# Fitting a nanobody to a Bacillota ATP-binding protein

The nanobody covers a mostly helical face of its target, an ATP-binding protein from Bacillota. Hydrophobic side chains lie among charged ones here, next to a loop carrying a glutamate and an arginine.

Target sequence: MMICEVDDFRALKAALERMCAALERDAVPENAVFDCKLVASELLSNALRYGGGHAAFAAEKQGGEVVIRVRCANNFRPPDRVECSAVDAECGRGLFLVDALSASRTYSEEDGICVIVRIF

Starting nanobody: QVQLQESGGGLVQTGGSLRLSCKASGRGFGLLVMAWSRQAPGKQREFVASISYNGGSTYYSGSVKGRFTVSRDNAKETVYLQMNDLKPEDSAVYYCAASLFNIPSDDLILYDYWGRGTQVTVSS

The two are predicted to dock like this:
């Protein structure tokens, strides 16, 4: 449904705007669109910072969920699990936030990171 | 959606102080990078200060560094700008802004949500 390439933070912002417009057109509720925006923002920011500076990005509503895919240029593999560290106090963002907002997060070398966000 | 409302502006004499507040409503305030910008008549909107979602990092424009302090209280969903040693060139409408990007930035294009602004006027 929505597919693009992201290679800087301006392109990241434009990609998020395109995703949100497409989800709104598909009648995704506002709260779920906001969750998707947060999820995609974290994944794409990580790709720009740690994944080689370029990402392929896709998002699509599939029934009662939104499927978000991010593939990094260097096939960066995210950790399967993240824990909030009391020392760093960064537990409100990063992959911790992605995992808190999503029904699932998976990774493959073929497809990159895939995140499922429930609409309801 | 995030909605932002500034308050605390007004008329103050040179050398004086003001404290601006920006109250957020909606979802996710504790996840947002927050910023202040300002716009004087006939000028472009310019960056003033930014603060990370947890308050751990702050950034200031050169024109206000050492005089202005940005802070936040996530329990009250409010960000503040303490303005000291005010000068006539600080006169502007001050805007609160918020970004979903987890990076404090002086690039205003990265901010998604904007308040309506509060007027600060510094008299000679």
């Amino acid at each position: 449904m929505m597919i693009c390439e992201v290679d800087d933070f301006r392109a990241l912002k434009a990609a998020l705007e395109r995703m949100c417009a497409a989800l709104e057109r598909d009648a995704v509720p506002e709260n779920a669109v906001f969750d998707c925006k947060l999820v995609a923002s974290e994944l794409l920011s990580n790709a720009l910072r740690y994944g080689g500076g370029h990402a392929a990005f896709a998002a699509e509503k599939q029934g009662g969920e939104v499927v978000i895919r991010v593939r990094c240029a260097n096939n960066f593999r995210p950790p399967d699990r993240v824990e909030c560290s009391a020392v760093d106090a960064e537990c409100g963002r990063g992959l911790f936030l992605v995992d808190a907002l999503s029904a699932s997060r998976t990774y493959s070398e073929e497809d990159g990171i895939c995140v499922i966000v429930r609409i309801f | 959606q995030v909605q932002l409302q500034e308050s605390g502006g007004g008329l103050v004499q040179t050398g004086g102080s003001l404290r601006l507040s920006c109250k957020a409503s909606g979802r996710g305030f504790g996840l947002l990078v927050m910023a202040w910008s300002r716009q004087a008549p006939g000028k472009q909107r310019e960056f003033v200060a930014s603060i990370s979602y947890n308050g751990g990092s702050t950034y200031y424009s050169g024109s206000v560094k050492g005089r202005f302090t940005v802070s936040r209280d996530n329990a009250k969903e409010t960000v503040y700008l303490q303005m000291n040693d005010l000068k006539p060139e600080d006169s502007a409408v001050y805007y609160c802004a918020a970004s979903l990007f987890n990076i404090p930035s002086d690039d205003l294009i990265l901010y998604d949500y904007w308040g309506r602004g509060t007027q600060v006027t510094v008299s000679s």

All structures and binding outcomes here are computed, and none has been measured. Numbering is sequential along each chain and follows no antibody scheme. Each variant is made from, and compared with, the best design so far.

## G56S

Binder G56, in CDR2, has no stable target contact. Should we expect G56S to improve binding?

Result: No, expect no meaningful difference. Serine makes no stable contact either, and glycine stays.

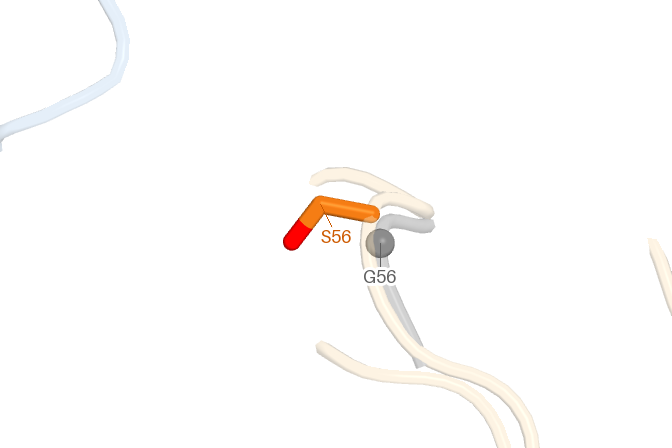
G56S, with no target residue near enough to draw; close-ups show old side chains gray, new ones orange and target residues blue. Dashes in these pictures mark polar contacts in a single prediction; the text follows the consensus of the predictions, so the two can differ.

## L31F + I109L + D112T

In CDR1, L31 touches target L38, R93 and L97. In CDR3, I109 contacts target R10 and K13, while D112 forms a salt bridge with target K37. Does L31F + I109L + D112T affect binding?

Result: It seems to: predicted binding weakens, and the set is dropped. The variant cannot be placed reliably on the target, and no single change can be blamed.

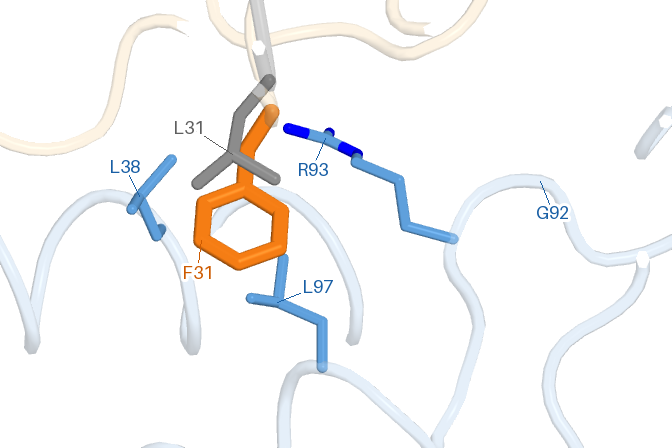
L31F with target L38, G92, R93 and L97.

## Y113V

Y113, in CDR3, only grazes target F34 and K37. Is Y113V harmful or helpful to the complex?

Result: Harmful, by prediction, so tyrosine stays. No dependable binding arrangement emerges. Such light contacts hardly explain this, though the ring may support the loop's shape.

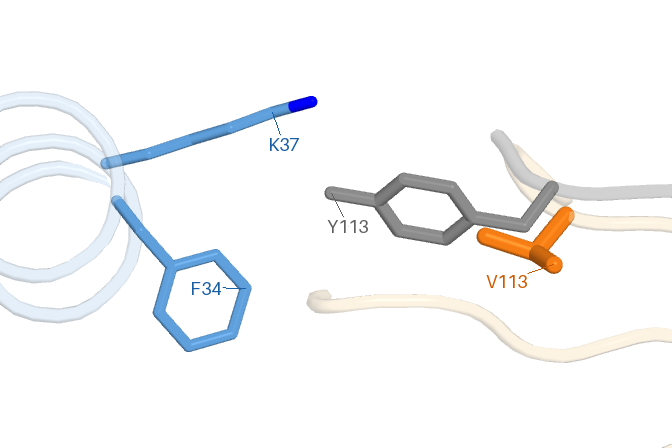
Y113V with target F34 and K37.

## R27H

R27, in CDR1, forms a salt bridge with target D35, rests against F34 and hydrogen-bonds to the N31 backbone. Would R27H be preferred over the best design so far?

Result: No, the arginine design is predicted to bind better and is kept. The variant's placement is uncertain, but histidine, shorter and mostly uncharged, probably cannot replace the salt bridge.

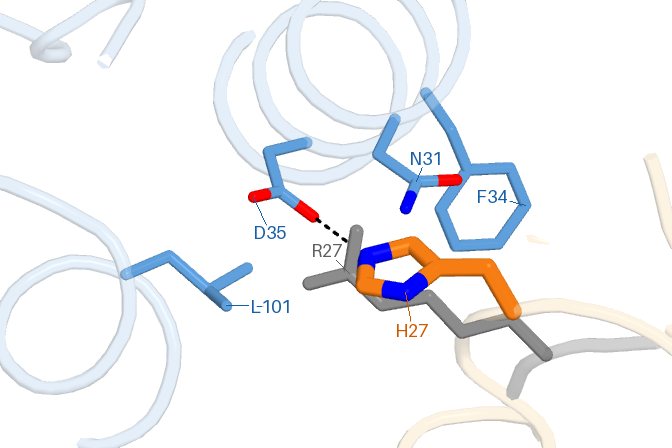
R27H with target N31, F34, D35 and L101.

## S52N + L100V + I109E

S52, in CDR2, has no stable target contact. In CDR3, L100 lies against target F34, K37 and L38, and I109 against target R10. Does S52N + L100V + I109E hurt or help?

Result: It helps predicted binding, and all three changes carry forward. V100 no longer touches target F34 but keeps its other packing and its backbone hydrogen bonds to target S41 and R93. E109 retains isoleucine's contacts. Binder L110 now reaches target R10, while binder R27 loses its hydrogen bond to target N31. Glutamate may suit the target's positive R10 and K13, but no change is tested alone.

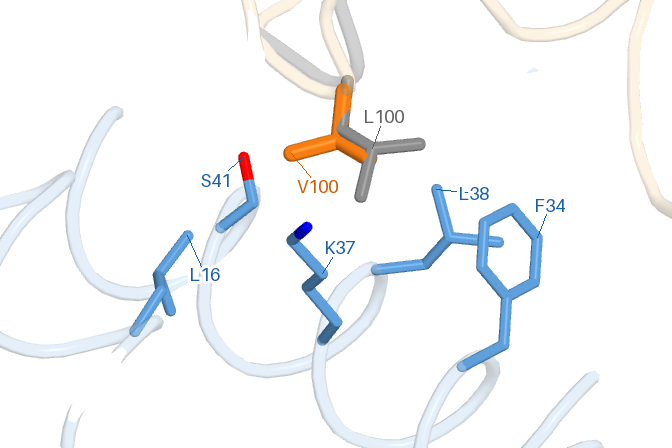
L100V with target L16, F34, K37, L38 and S41.

## E109D

Binder E109 leans on target R10, and its backbone hydrogen-bonds to target K13. Would you expect E109D to destabilise the complex?

Result: Yes, the modelled complex is likely destabilised, so glutamate stays. Aspartate gains a salt bridge with R10, yet binder L110 loses contact with that arginine. The shorter side chain may pair charges at the expense of nearby packing.

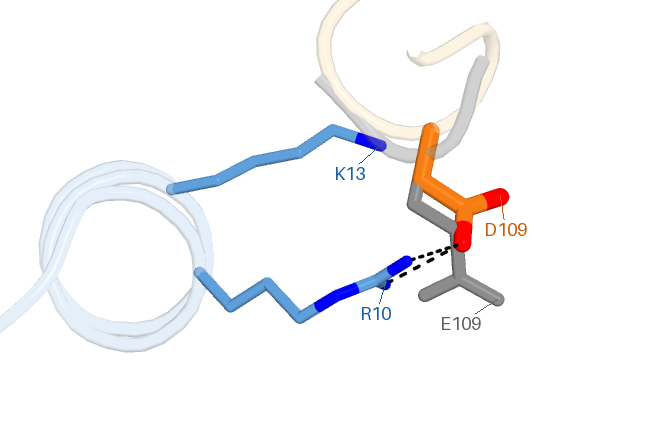
E109D with target R10 and K13.

## P104L

P104, in CDR3, makes no lasting target contact. If we introduce P104L, should the binder improve?

Result: Yes, improvement is expected, and P104L is kept. Leucine makes no lasting contact either, but binder N102 gains a backbone hydrogen bond to target R49 as binder I103 loses its packing there. Removing proline's constraint may let the loop settle differently.

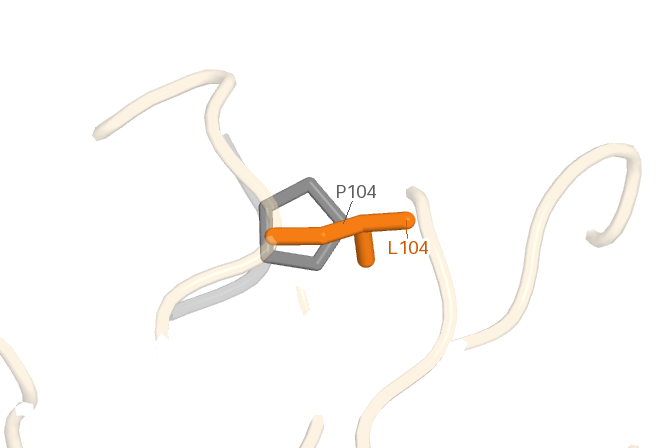
P104L, with no target residue near enough to draw.

## Y53Q + V100W + Y113E

Y53, in CDR2, covers target loop residues E90, G92 and R93. Binder V100 touches target K37 and L38, and binder Y113 now contacts target F34 and K37. Does Y53Q + V100W + Y113E affect binding?

Result: It seems to: predicted binding weakens greatly, and the set is discarded. No reliable complex emerges. Tryptophan may crowd valine's site, though losing either tyrosine could also matter.

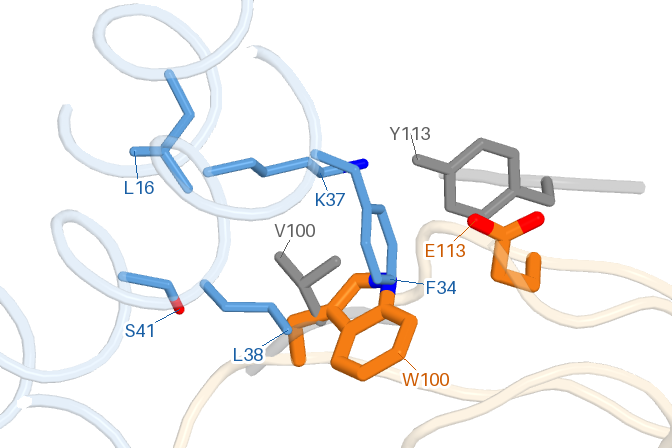
V100W + Y113E with target L16, F34, K37, L38 and S41.

## Y53R

Binder Y53 lies across the target loop and hydrogen-bonds to its backbone at E90. Is Y53R harmful or helpful?

Result: Very harmful, by prediction, so tyrosine stays. Arginine trades the loop contacts for a salt bridge with target E42. Some packing appears elsewhere, but binder L31 loses its hold on target R93. The charge pair apparently cannot replace a ring against this loop.

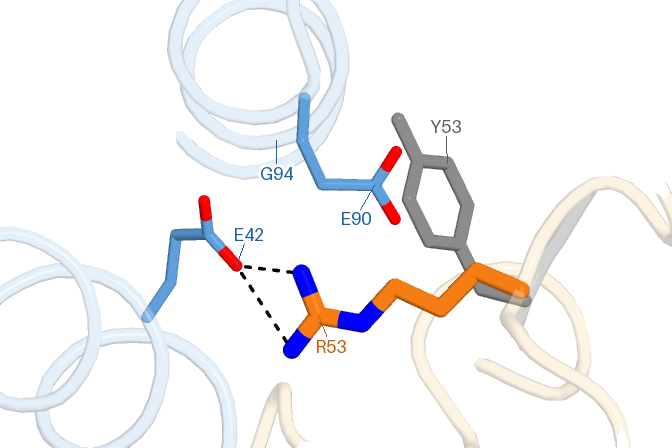
Y53R with target E42, E90 and G94, the old binder laid onto the new pose.

## F101I

Binder F101, in CDR3, sits among target L12, K13, L16 and S41. Would F101I be preferred over the best design so far?

Result: Yes, it is predicted to bind far better and carries forward. Isoleucine touches target F9, L12 and K13. Binder V100 gains packing with target F34, and binder D112 with K13, although binder E109 loses a salt bridge to target R10 and binder Y113 leaves F34. The smaller, branched side chain may seat the loop better against the helices.

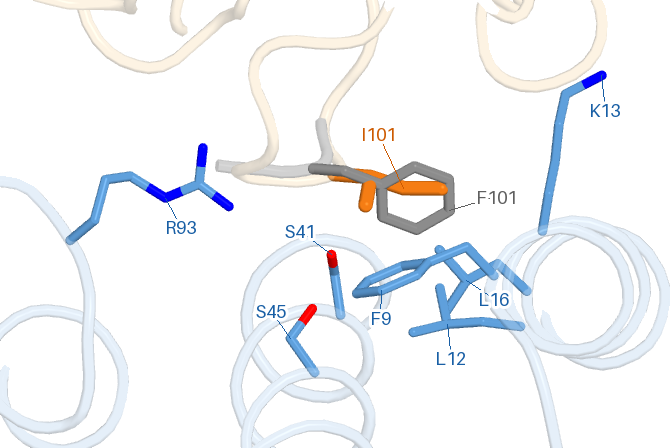
F101I with target F9, L12, K13, L16 and S41 among the surrounding residues.

## G56S

With CDR3 altered, binder G56 still lacks a stable target contact. Does G56S hurt or help now?

Result: Neither, by prediction. Serine again finds no steady partner and is not adopted.

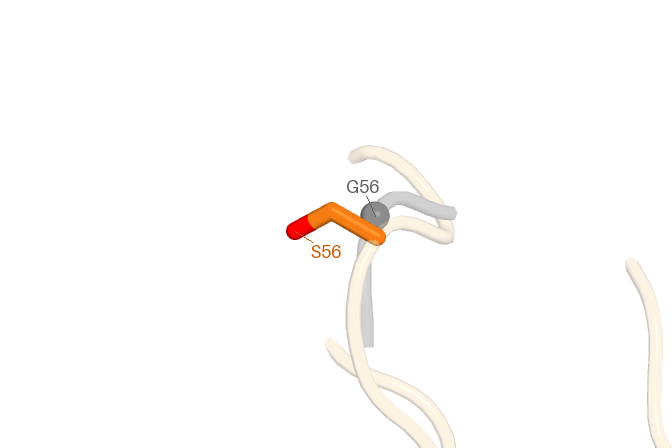
G56S, with no target residue near enough to draw.

## N54S

N54, in CDR2, has no consistent target contact. Would you expect N54S to destabilise the complex?

Result: No, predicted stability stays about the same. Serine does not engage the target either, and asparagine remains.

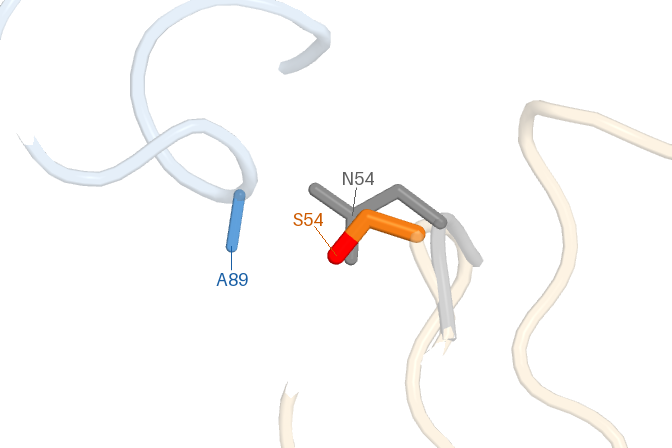
N54S with target A89.

## Y111E

Y111, in CDR3, only brushes target K13. Should we expect Y111E to improve the binder?

Result: No, expect a large decline, so tyrosine stays. The variant has no trustworthy placement. That faint contact does not explain the loss; perhaps the ring braces CDR3, or a charge is poorly tolerated here.

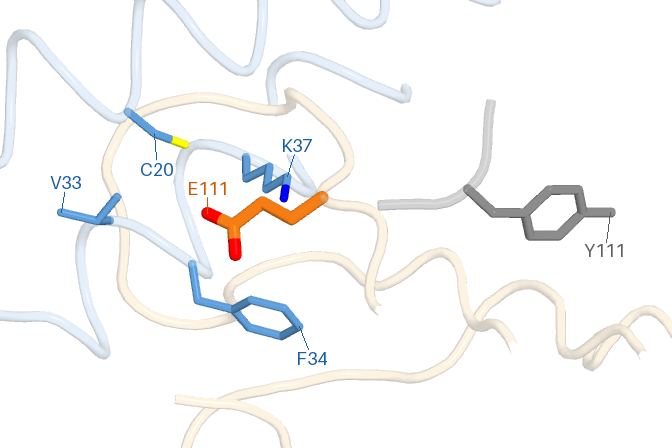
Y111E with target C20, V33, F34 and K37, the variant laid onto the earlier design's pose.

## N54S + G56S + S105T

N54 and G56 in CDR2, and S105 in CDR3, all lack stable target contacts. Does N54S + G56S + S105T affect binding?

Result: It doesn't appear to in the prediction, and the set is not kept. The new residues find no steady partners, and binder D112 loses its packing with target K13 at no evident cost.

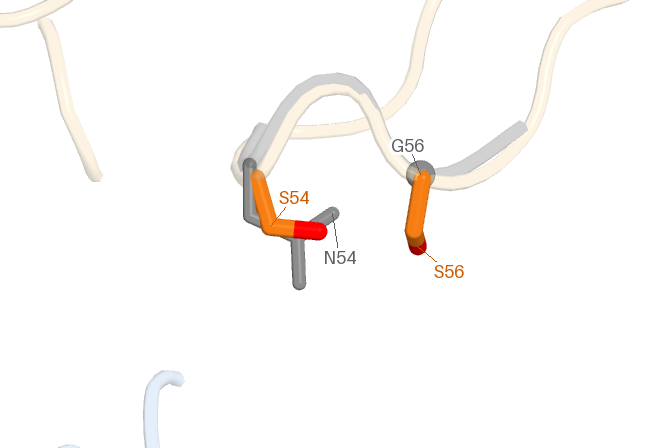
N54S + G56S, with no target residue near enough to draw.

## Y53E

Binder Y53 rests on target E90, G92 and R93. Is Y53E harmful or helpful?

Result: It is predicted to be harmful and is dropped. Glutamate forms a salt bridge with R93, but binder L31 and V100 lose their backbone hydrogen bonds to that arginine. As with Y53R, this suggests the ring helps position R93 for other partners.

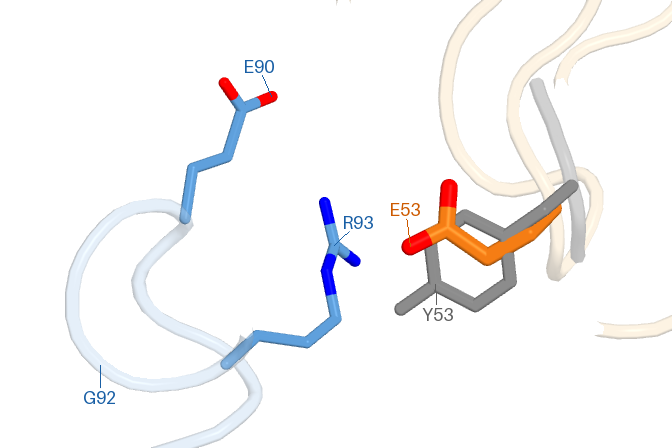
Y53E with target E90, G92 and R93.

## G30S

G30, in CDR1, makes no lasting target contact. Would G30S be preferred over the best design so far?

Result: No, neither is predicted to bind better. Serine adds no stable contact, and glycine stays.

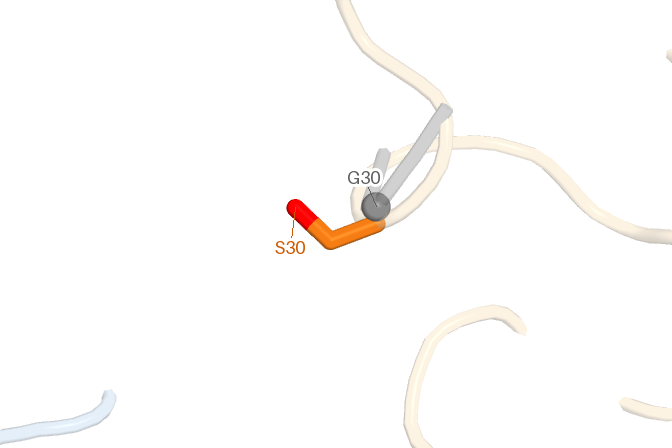
G30S, with no target residue near enough to draw.

## D112S

Binder D112 touches target K13 and forms a salt bridge with target K37. Does D112S hurt or help?

Result: Neither, by prediction, and aspartate stays. Serine only skims both lysines, while binder R27 regains its hydrogen bond to the target N31 backbone. The salt bridge seems dispensable, or its loss is offset.

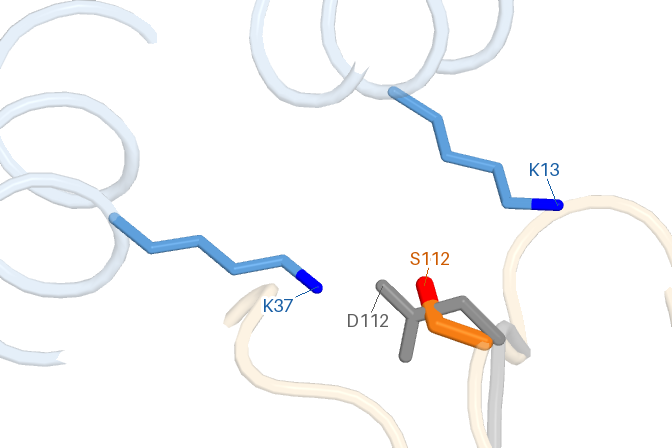
D112S with target K13 and K37.

## What this target wants

The best design overall carries S52N + L100V + F101I + P104L + I109E. It is predicted to bind far better than the start, with a confidently modelled interface.

Final sequence: QVQLQESGGGLVQTGGSLRLSCKASGRGFGLLVMAWSRQAPGKQREFVASINYNGGSTYYSGSVKGRFTVSRDNAKETVYLQMNDLKPEDSAVYYCAASVINILSDDLELYDYWGRGTQVTVSS

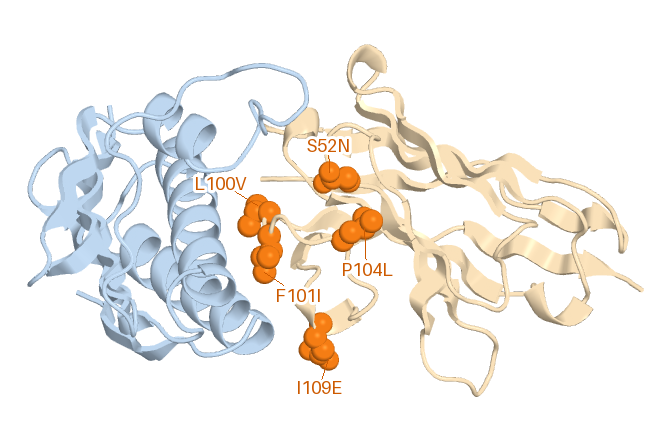
The final complex, with the target pale blue, the binder pale orange and side chains that differ from the start as orange spheres.

The predictions favor compact hydrophobic side chains where CDR3 meets the helices. The clearest case is isoleucine at binder position 101, against target F9, L12 and K13. Valine at 100 fits beside target F34, K37 and L38, though its own contribution is unknown. Further along the binder, leucine is favored over proline at 104, and glutamate over aspartate at 109.

Around this core, the predictions favor keeping binder R27 opposite target D35, aromatic Y53 against the target's R93 loop, and binder Y111 and Y113 despite their modest contacts. They argue against trading these tyrosines for charged or smaller residues, even when a new salt bridge forms. The small polar replacements tried at binder positions 30, 54, 56, 105 and 112 offer no predicted gain.